The starting design is an antibody Fv set against the large ribosomal subunit protein bL21 from Sulfurovum sp. Every structure here is computed, and every verdict on binding is a prediction from a modelled interface, not a measurement.

The target reads: MYAIIKASGQQFKVQEGDIICFDNMGLEPKSAVEFKEVLAVDNGELTVGTPFVEGAVVKGEVINEGRDKKVIIYKKRRRKDSKLKRGFRRDFTRVRITKIA

The starting design reads: VH: QITLKESGPTLVKPTQTLTLTCTVSGFSVSTSYIHWIRQPPGKALEWLGVISGDSIVNYNAAFMSRLTITKDNSKNQVVLTMNNMDPVDTATYYCARIDRDRMSETYWGQGTLVTVSS VL: DIQMTQSPSSLSASVGDRVTITCKASQDIDDFLAWYQQKPGKAPKLLIYDADSLQTGVPDRFSGSGYGTDFTFTISSLQPEDIATYFCQQYFLQPLTFGQGTKLEIK

Predicted starting complex, target first:
């Protein structure tokens, strides 16, 4: 059984137990999340959405979040341009898929 | 001009289901984080949940069993459904655009007072 | 959940006074902190974001500072129109959490 979901402008083919990364939302480990943009579900018979499968949801549990650079651990803010650069950086949220419904 | 407007019933009886619609103009819900936040009379704001542009949803654990947040990109709307309403759920309900990486683009709706009473 | 503890809960000051409000987070939130003004019957208005950045259209008598757990909001010279409740909000982690507010009155 698998689903195809859309997250962070990308498509993921997922099964229960898979791990995916998407744009950071500020989630604590073990937080429950729902992915409601489900493009397709195959549970023995493929259902394809137009564009989304109505009523379908993929559930996940947050593992952790990561950062692209170590500059965030720098506790002393040096100047305003660091905030400008931070505004364009993306961190990721890593999620384990727990249920496809 | 960027606006968010909450609409729905202003009076709900205990045990009924509340449905509120956030109608958005001047930006797309398909690219935005829309939060639902409420304020009981005279009390602090309480965060209920968020839906991302790609319809990734997180709920406040305290309300998670009663909440559903959905959206319709074609209507530019986000919908809050809250089951089993109780008088303690009386509050002003807001939808808001809040992005932790773009806080300067924060916008709040005007809010709608929902009273839960027999 | 990250608790936001705000002090004082109420404050009375004269026009022209310097007003200071503090907010303490229960854990390190870097600079993911906003300050809002809320008048009765109105939605919150964002004043300061990222701890010390002034929102467009907000008078420069408003300022913020801090990093980590301890944050300060300042009105350099209180004006009559500044009567409101002020509160902080963290956005480091969901659930988003809010200070209980400081009711500001003018003598």
């Amino acid at each position: 059984m698998y689903a195809i979901i859309k997250a962070s402008g990308q498509q993921f083919k997922v099964q229960e137990g898979d791990i995916i990364c998407f744009d950071n939302m500020g989630l604590e480990p073990k937080s429950a999340v729902e992915f409601k943009e489900v493009l397709a579900v195959d549970n023995g018979e493929l259902t394809v959405g137009t564009p989304f499968v109505e009523g379908a949801v993929v559930k996940g549990e947050v593992i952790n979040e990561g950062r692209d650079k170590k500059v965030i651990i720098y506790k002393k803010r040096r100047r305003k341009d660091s905030k400008l650069k931070r505004g364009f950086r993306r961190d990721f949220t890593r999620v384990r898929i727990t249920k496809i419904a | 001009q960027i606006t968010l407007k909450e609409s729905g019933p202003t009076l709900v009886k205990p045990t009924q289901t509340l449905t509120l619609t956030c109608t958005v103009s001047g930006f797309s819900v398909s690219t935005s984080y829309i939060h639902w936040i409420r304020q009981p009379p005279g009390k602090a704001l309480e965060w209920l949940g968020v839906i991302s542009g790609d319809s990734i949803v997180n709920y406040n654990a305290a309300f998670m069993s009663r909440l559903t947040i959905t959206k319709d990109n074609s209507k530019n709307q986000v919908v809050l459904t809250m089951n089993n309403m109780d008088p303690v759920d009386t509050a002003t309900y807001y939808c808001a655009r809040i992005d932790r990486d773009r806080m300067s683009e924060t916008y709040w709706g005007q809010g709608t007072l929902v009273t839960v009473s027999s | 959940d990250i608790q936001m503890t705000q002090s004082p809960s109420s404050l009375s000051a004269s026009v022209g006074d310097r007003v200071t409000i503090t907010c303490k987070a229960s854990q390190d939130i870097d600079d993911f902190l906003a300050w809002y003004q809320q008048k009765p019957g109105k939605a919150p208005k964002l004043l300061i974001y990222d701890a010390d950045s002034l929102q467009t259209g907000v008078p420069d008598r408003f300022s913020g500072s801090g990093y980590g757990t301890d944050f300060t909001f300042t009105i350099s010279s209180l004006q009559p129109e500044d009567i409101a409740t002020y509160f902080c909000q963290q956005y480091f982690l969901q659930p988003l959490t809010f200070g209980q507010g400081t009711k500001l009155e003018i003598k």

Numbering runs sequentially along each chain, and binder residues are marked VH or VL. The second VH loop lies along a target strand, with VH S55 and V57 making backbone hydrogen bonds to target K36 and E34, while VH I56 nestles among target A7, F22, M25 and F35. VL L93 and Q94 meet the target loop from M25 to E28, and VL aspartates pair with target K83 and R86. Each new design is made from, and compared with, the best so far, called the parent sequence.

What happens if we swap R to T at position 100 of VH? The modelled interface deteriorates sharply. The arginine hydrogen-bonds to target N24, despite lying near the positive target R67. Threonine may be too short to replace it, but this design has no reliable placement to inspect.

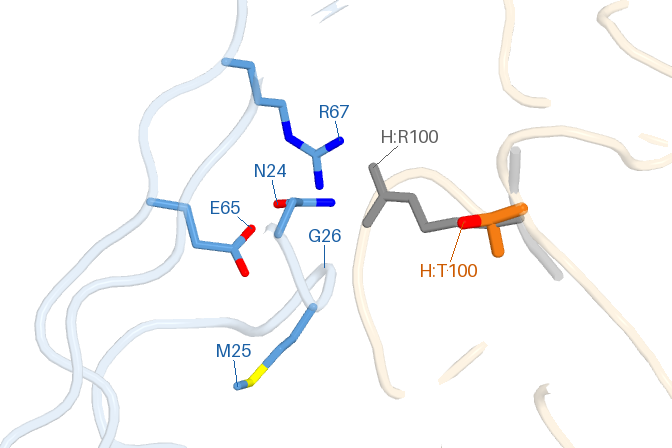
VH R to T at position 100 near target N24 and R67, with the old side chain gray, the new one orange and the target blue. Dashes in these pictures mark polar contacts in a single prediction; some don't hold up in repeat predictions, and the text doesn't count them.

And D to Y at position 54 of VH? This brings a large predicted loss. The aspartate hydrogen-bonds to the backbone of target S8 and G9, a job a bulky ring probably does poorly. The new complex is too uncertain to confirm that.

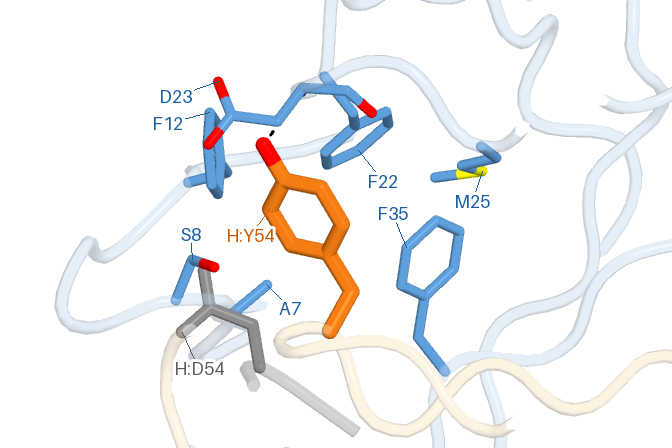
VH D to Y at position 54, with target A7, S8 and F22.

How does V to M at position 50 of VH fare? The modelled interface improves, and this becomes the parent sequence. Valine only grazes target M25, whereas the longer, flexible methionine rests against it, plausibly filling a hydrophobic gap.

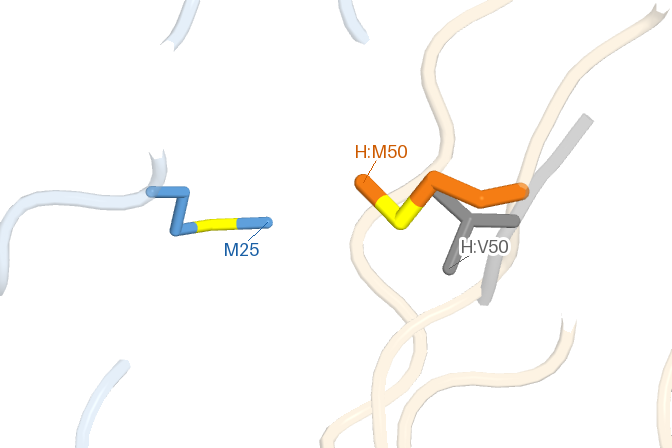
VH V to M at position 50, beside target M25.

What if V to I at position 57 of VH comes with Q to L at position 94 of VL? The pair gives a predicted loss. Both positions keep their backbone bonds and packing, while nearby VH contacts with target A32, V33 and K36 rearrange. This design alone cannot assign the blame.

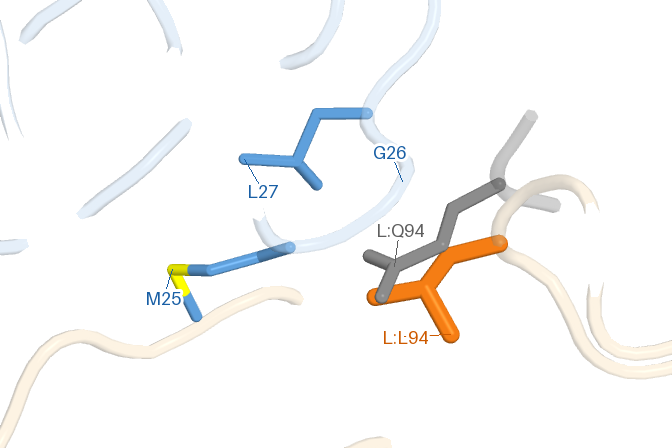
VL Q to L at position 94, with target M25, G26 and L27.

What follows from L to Y at position 93 of VL? We get a predicted gain, and the swap is kept. In the parent sequence, leucine touches only target G26. Tyrosine also covers target L27, E28 and P29, suggesting that a broad ring suits this loop.

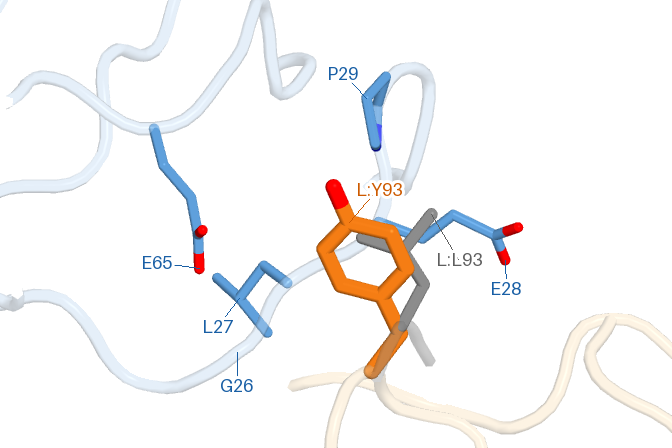
VL L to Y at position 93, along target G26 to P29.

How about D to Y at position 30 of VL? The modelled interface improves, giving a new parent sequence. Aspartate has no lasting partner, while tyrosine lies against target F88, and VL Y67 gains a bond to the backbone of target R86. The aromatic pairing may help in this setting, as may the adjustments around it.

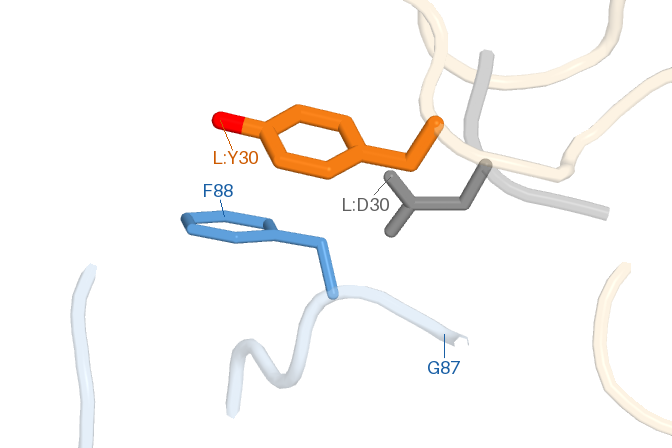
VL D to Y at position 30, with target G87 and F88.

What does S to N at position 32 of VH do? The prediction is essentially unchanged, so the parent sequence stays. Neither side chain holds a contact with the target.

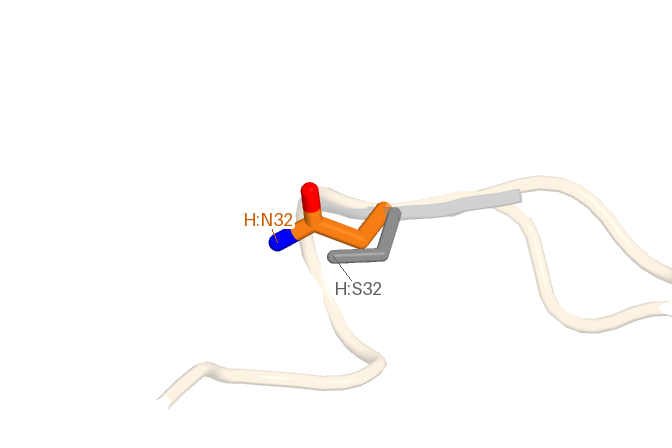
VH S to N at position 32, with no target residue near enough to draw.

Suppose S to N at position 32 of VH is joined by P to S at position 95 of VL? Together they yield a predicted gain, and both are carried forward. VH N32 still has no steady partner, but VL S95 hydrogen-bonds to target E28, which proline only brushes. VL Q94 engages target M25 and G26 more fully, while VH M50 loses its packing on target M25. Since the VH swap alone is neutral, the VL swap probably matters more, perhaps because removing proline lets the loop settle.

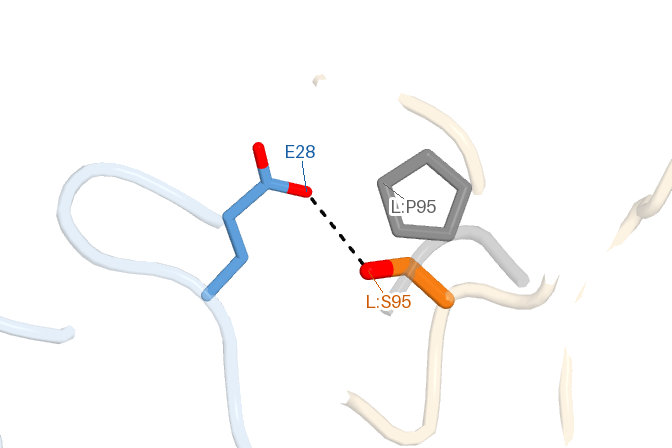
VL P to S at position 95, beside target E28.

What if we now reverse an earlier swap, with Y to D at position 30 of VL? The modelled interface holds about level, and tyrosine stays. Both this position and VL F92 lose their packing against target F88, so that contact appears dispensable in the present parent sequence.

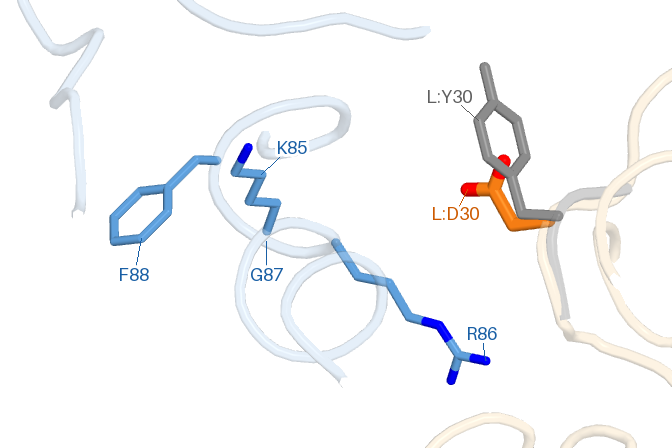
VL Y to D at position 30, with target K85 to F88.

Where does Y to R at position 93 of VL take us? The modelled interface deteriorates. Arginine forms salt bridges with target E28 and E65, but gives up target L27 and P29, and the binder shifts. Complementary charge seems a poor trade for covering the loop.

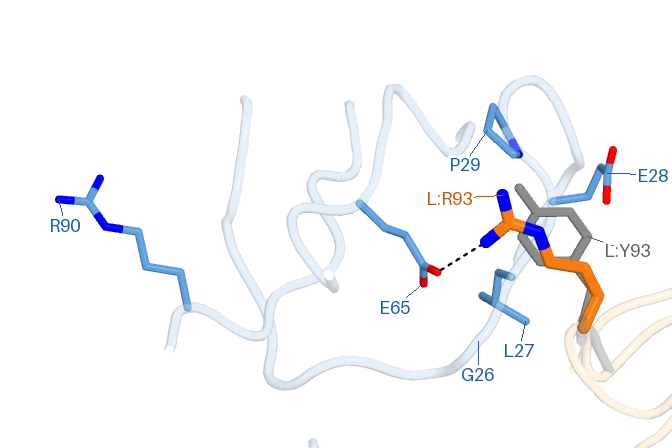
VL Y to R at position 93, with target L27, E28, P29 and E65.

What comes of S to G at position 55 of VH? The result is a predicted loss. The backbone bond to target K36 survives, but packing against target E37 goes with the side chain. Glycine may also loosen the loop.

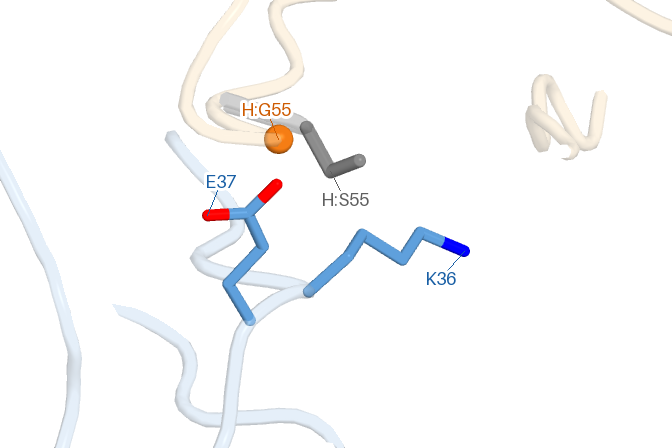
VH S to G at position 55, with target K36 and E37.

How does V to I at position 57 of VH behave alone? There is little predicted change, and valine stays. Either residue bonds to the backbone of target E34 and leans on target K36. This casts suspicion on VL L94 in the earlier pair, although the parent sequence has changed since then.

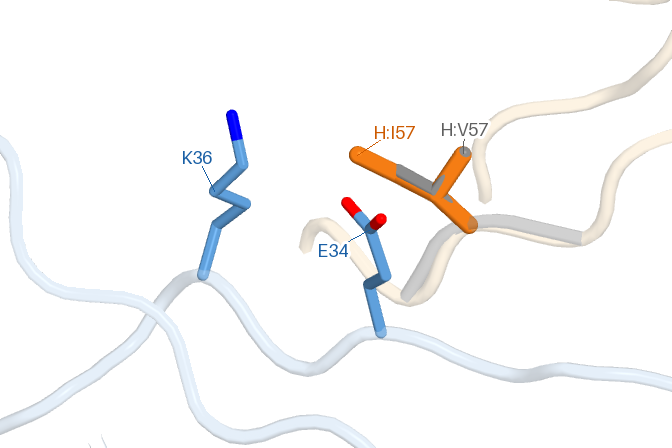
VH V to I at position 57, with target E34 and K36.

And if we combine V to I at position 57 of VH with Y to D at position 30 of VL? The prediction again stays about even, and neither is adopted. VH I57 keeps valine's contacts, while VL D30 trades target F88 for a salt bridge with target R89, which may compensate.

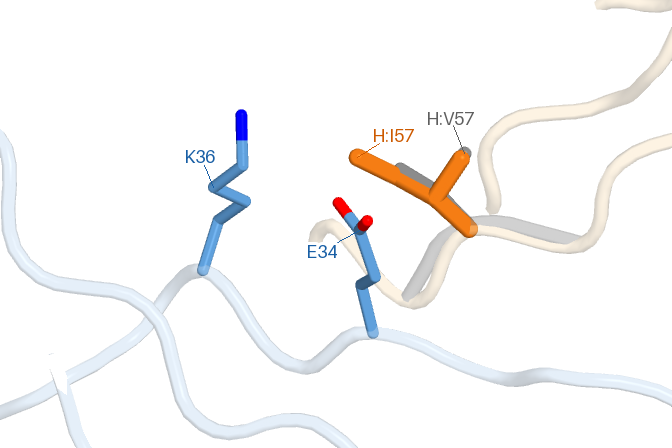
VH V to I at position 57 in the paired design, near target E34 and K36.

What about Y to F at position 30 of VL? The modelled interface is much the same, so tyrosine remains. Phenylalanine also rests on target F88, implying that the hydroxyl adds little.

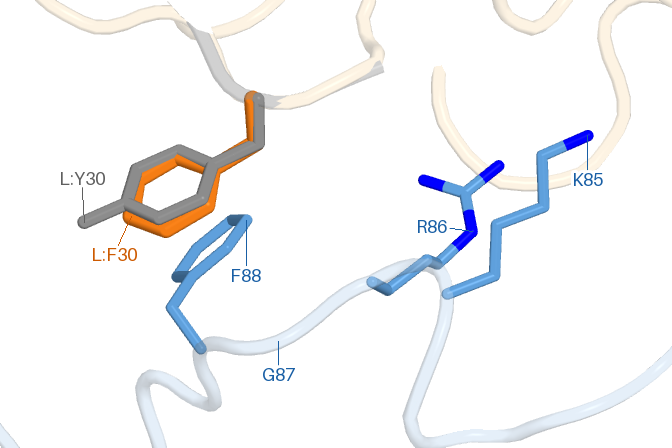
VL Y to F at position 30, with target K85 to F88.

What should we expect from S to R at position 95 of VL? Neither a predicted gain nor a loss emerges, and serine stays. Arginine scarcely meets target E28, and the hydrogen bond disappears. That fits the idea that being free of proline matters more here than the bond itself.

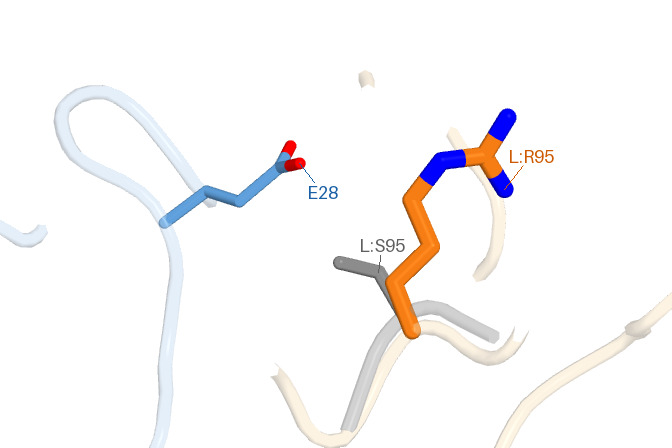
VL S to R at position 95, beside target E28.

How does I to M at position 56 of VH turn out? The modelled interface deteriorates. Methionine keeps target M25 and F35 and adds target L27 and V33, so the local contacts do not explain the loss. Possibly the stiffer, branched isoleucine holds this loop in better shape.

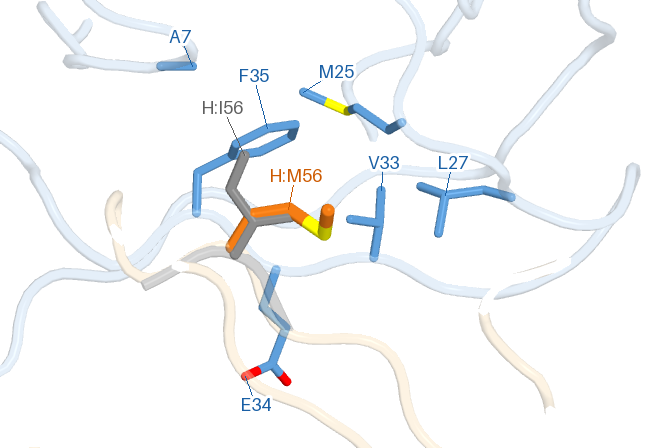
VH I to M at position 56, with target M25, L27, V33 and F35.

The best design overall, a large predicted gain over the start, carries S to N at position 32 and V to M at position 50 of VH, with D to Y at position 30, L to Y at position 93 and P to S at position 95 of VL.

Its sequence is: VH: QITLKESGPTLVKPTQTLTLTCTVSGFSVSTNYIHWIRQPPGKALEWLGMISGDSIVNYNAAFMSRLTITKDNSKNQVVLTMNNMDPVDTATYYCARIDRDRMSETYWGQGTLVTVSS VL: DIQMTQSPSSLSASVGDRVTITCKASQDIYDFLAWYQQKPGKAPKLLIYDADSLQTGVPDRFSGSGYGTDFTFTISSLQPEDIATYFCQQYFYQSLTFGQGTKLEIK

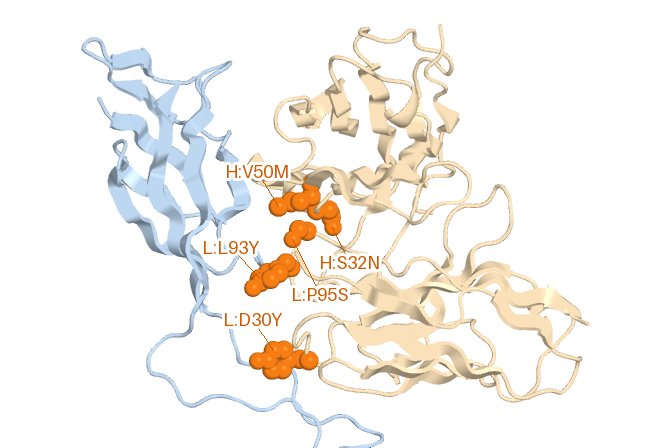
The final complex, with the target pale blue, the binder pale orange and the changed side chains as orange spheres.

So what does this target want? Along its strand from A32 to E37, the predictions favor backbone pairing with the second VH loop, with serine at VH 55, isoleucine at VH 56 against target M25 and F35, and valine or isoleucine at VH 57. They favor keeping VH D54, which bonds to the backbone of target S8, and VH R100. Methionine is preferred to valine at VH 50, though its packing does not persist.

At the target loop from M25 to P29, they favor an aromatic ring at VL 93, probably glutamine at VL 94, and serine or arginine in place of proline at VL 95. A ring at VL 30 facing target F88 helps when introduced but is later optional. They disfavor tyrosine at VH 54, glycine at VH 55, methionine at VH 56, threonine at VH 100 and arginine at VL 93, even where the newcomer offers extra packing or salt bridges.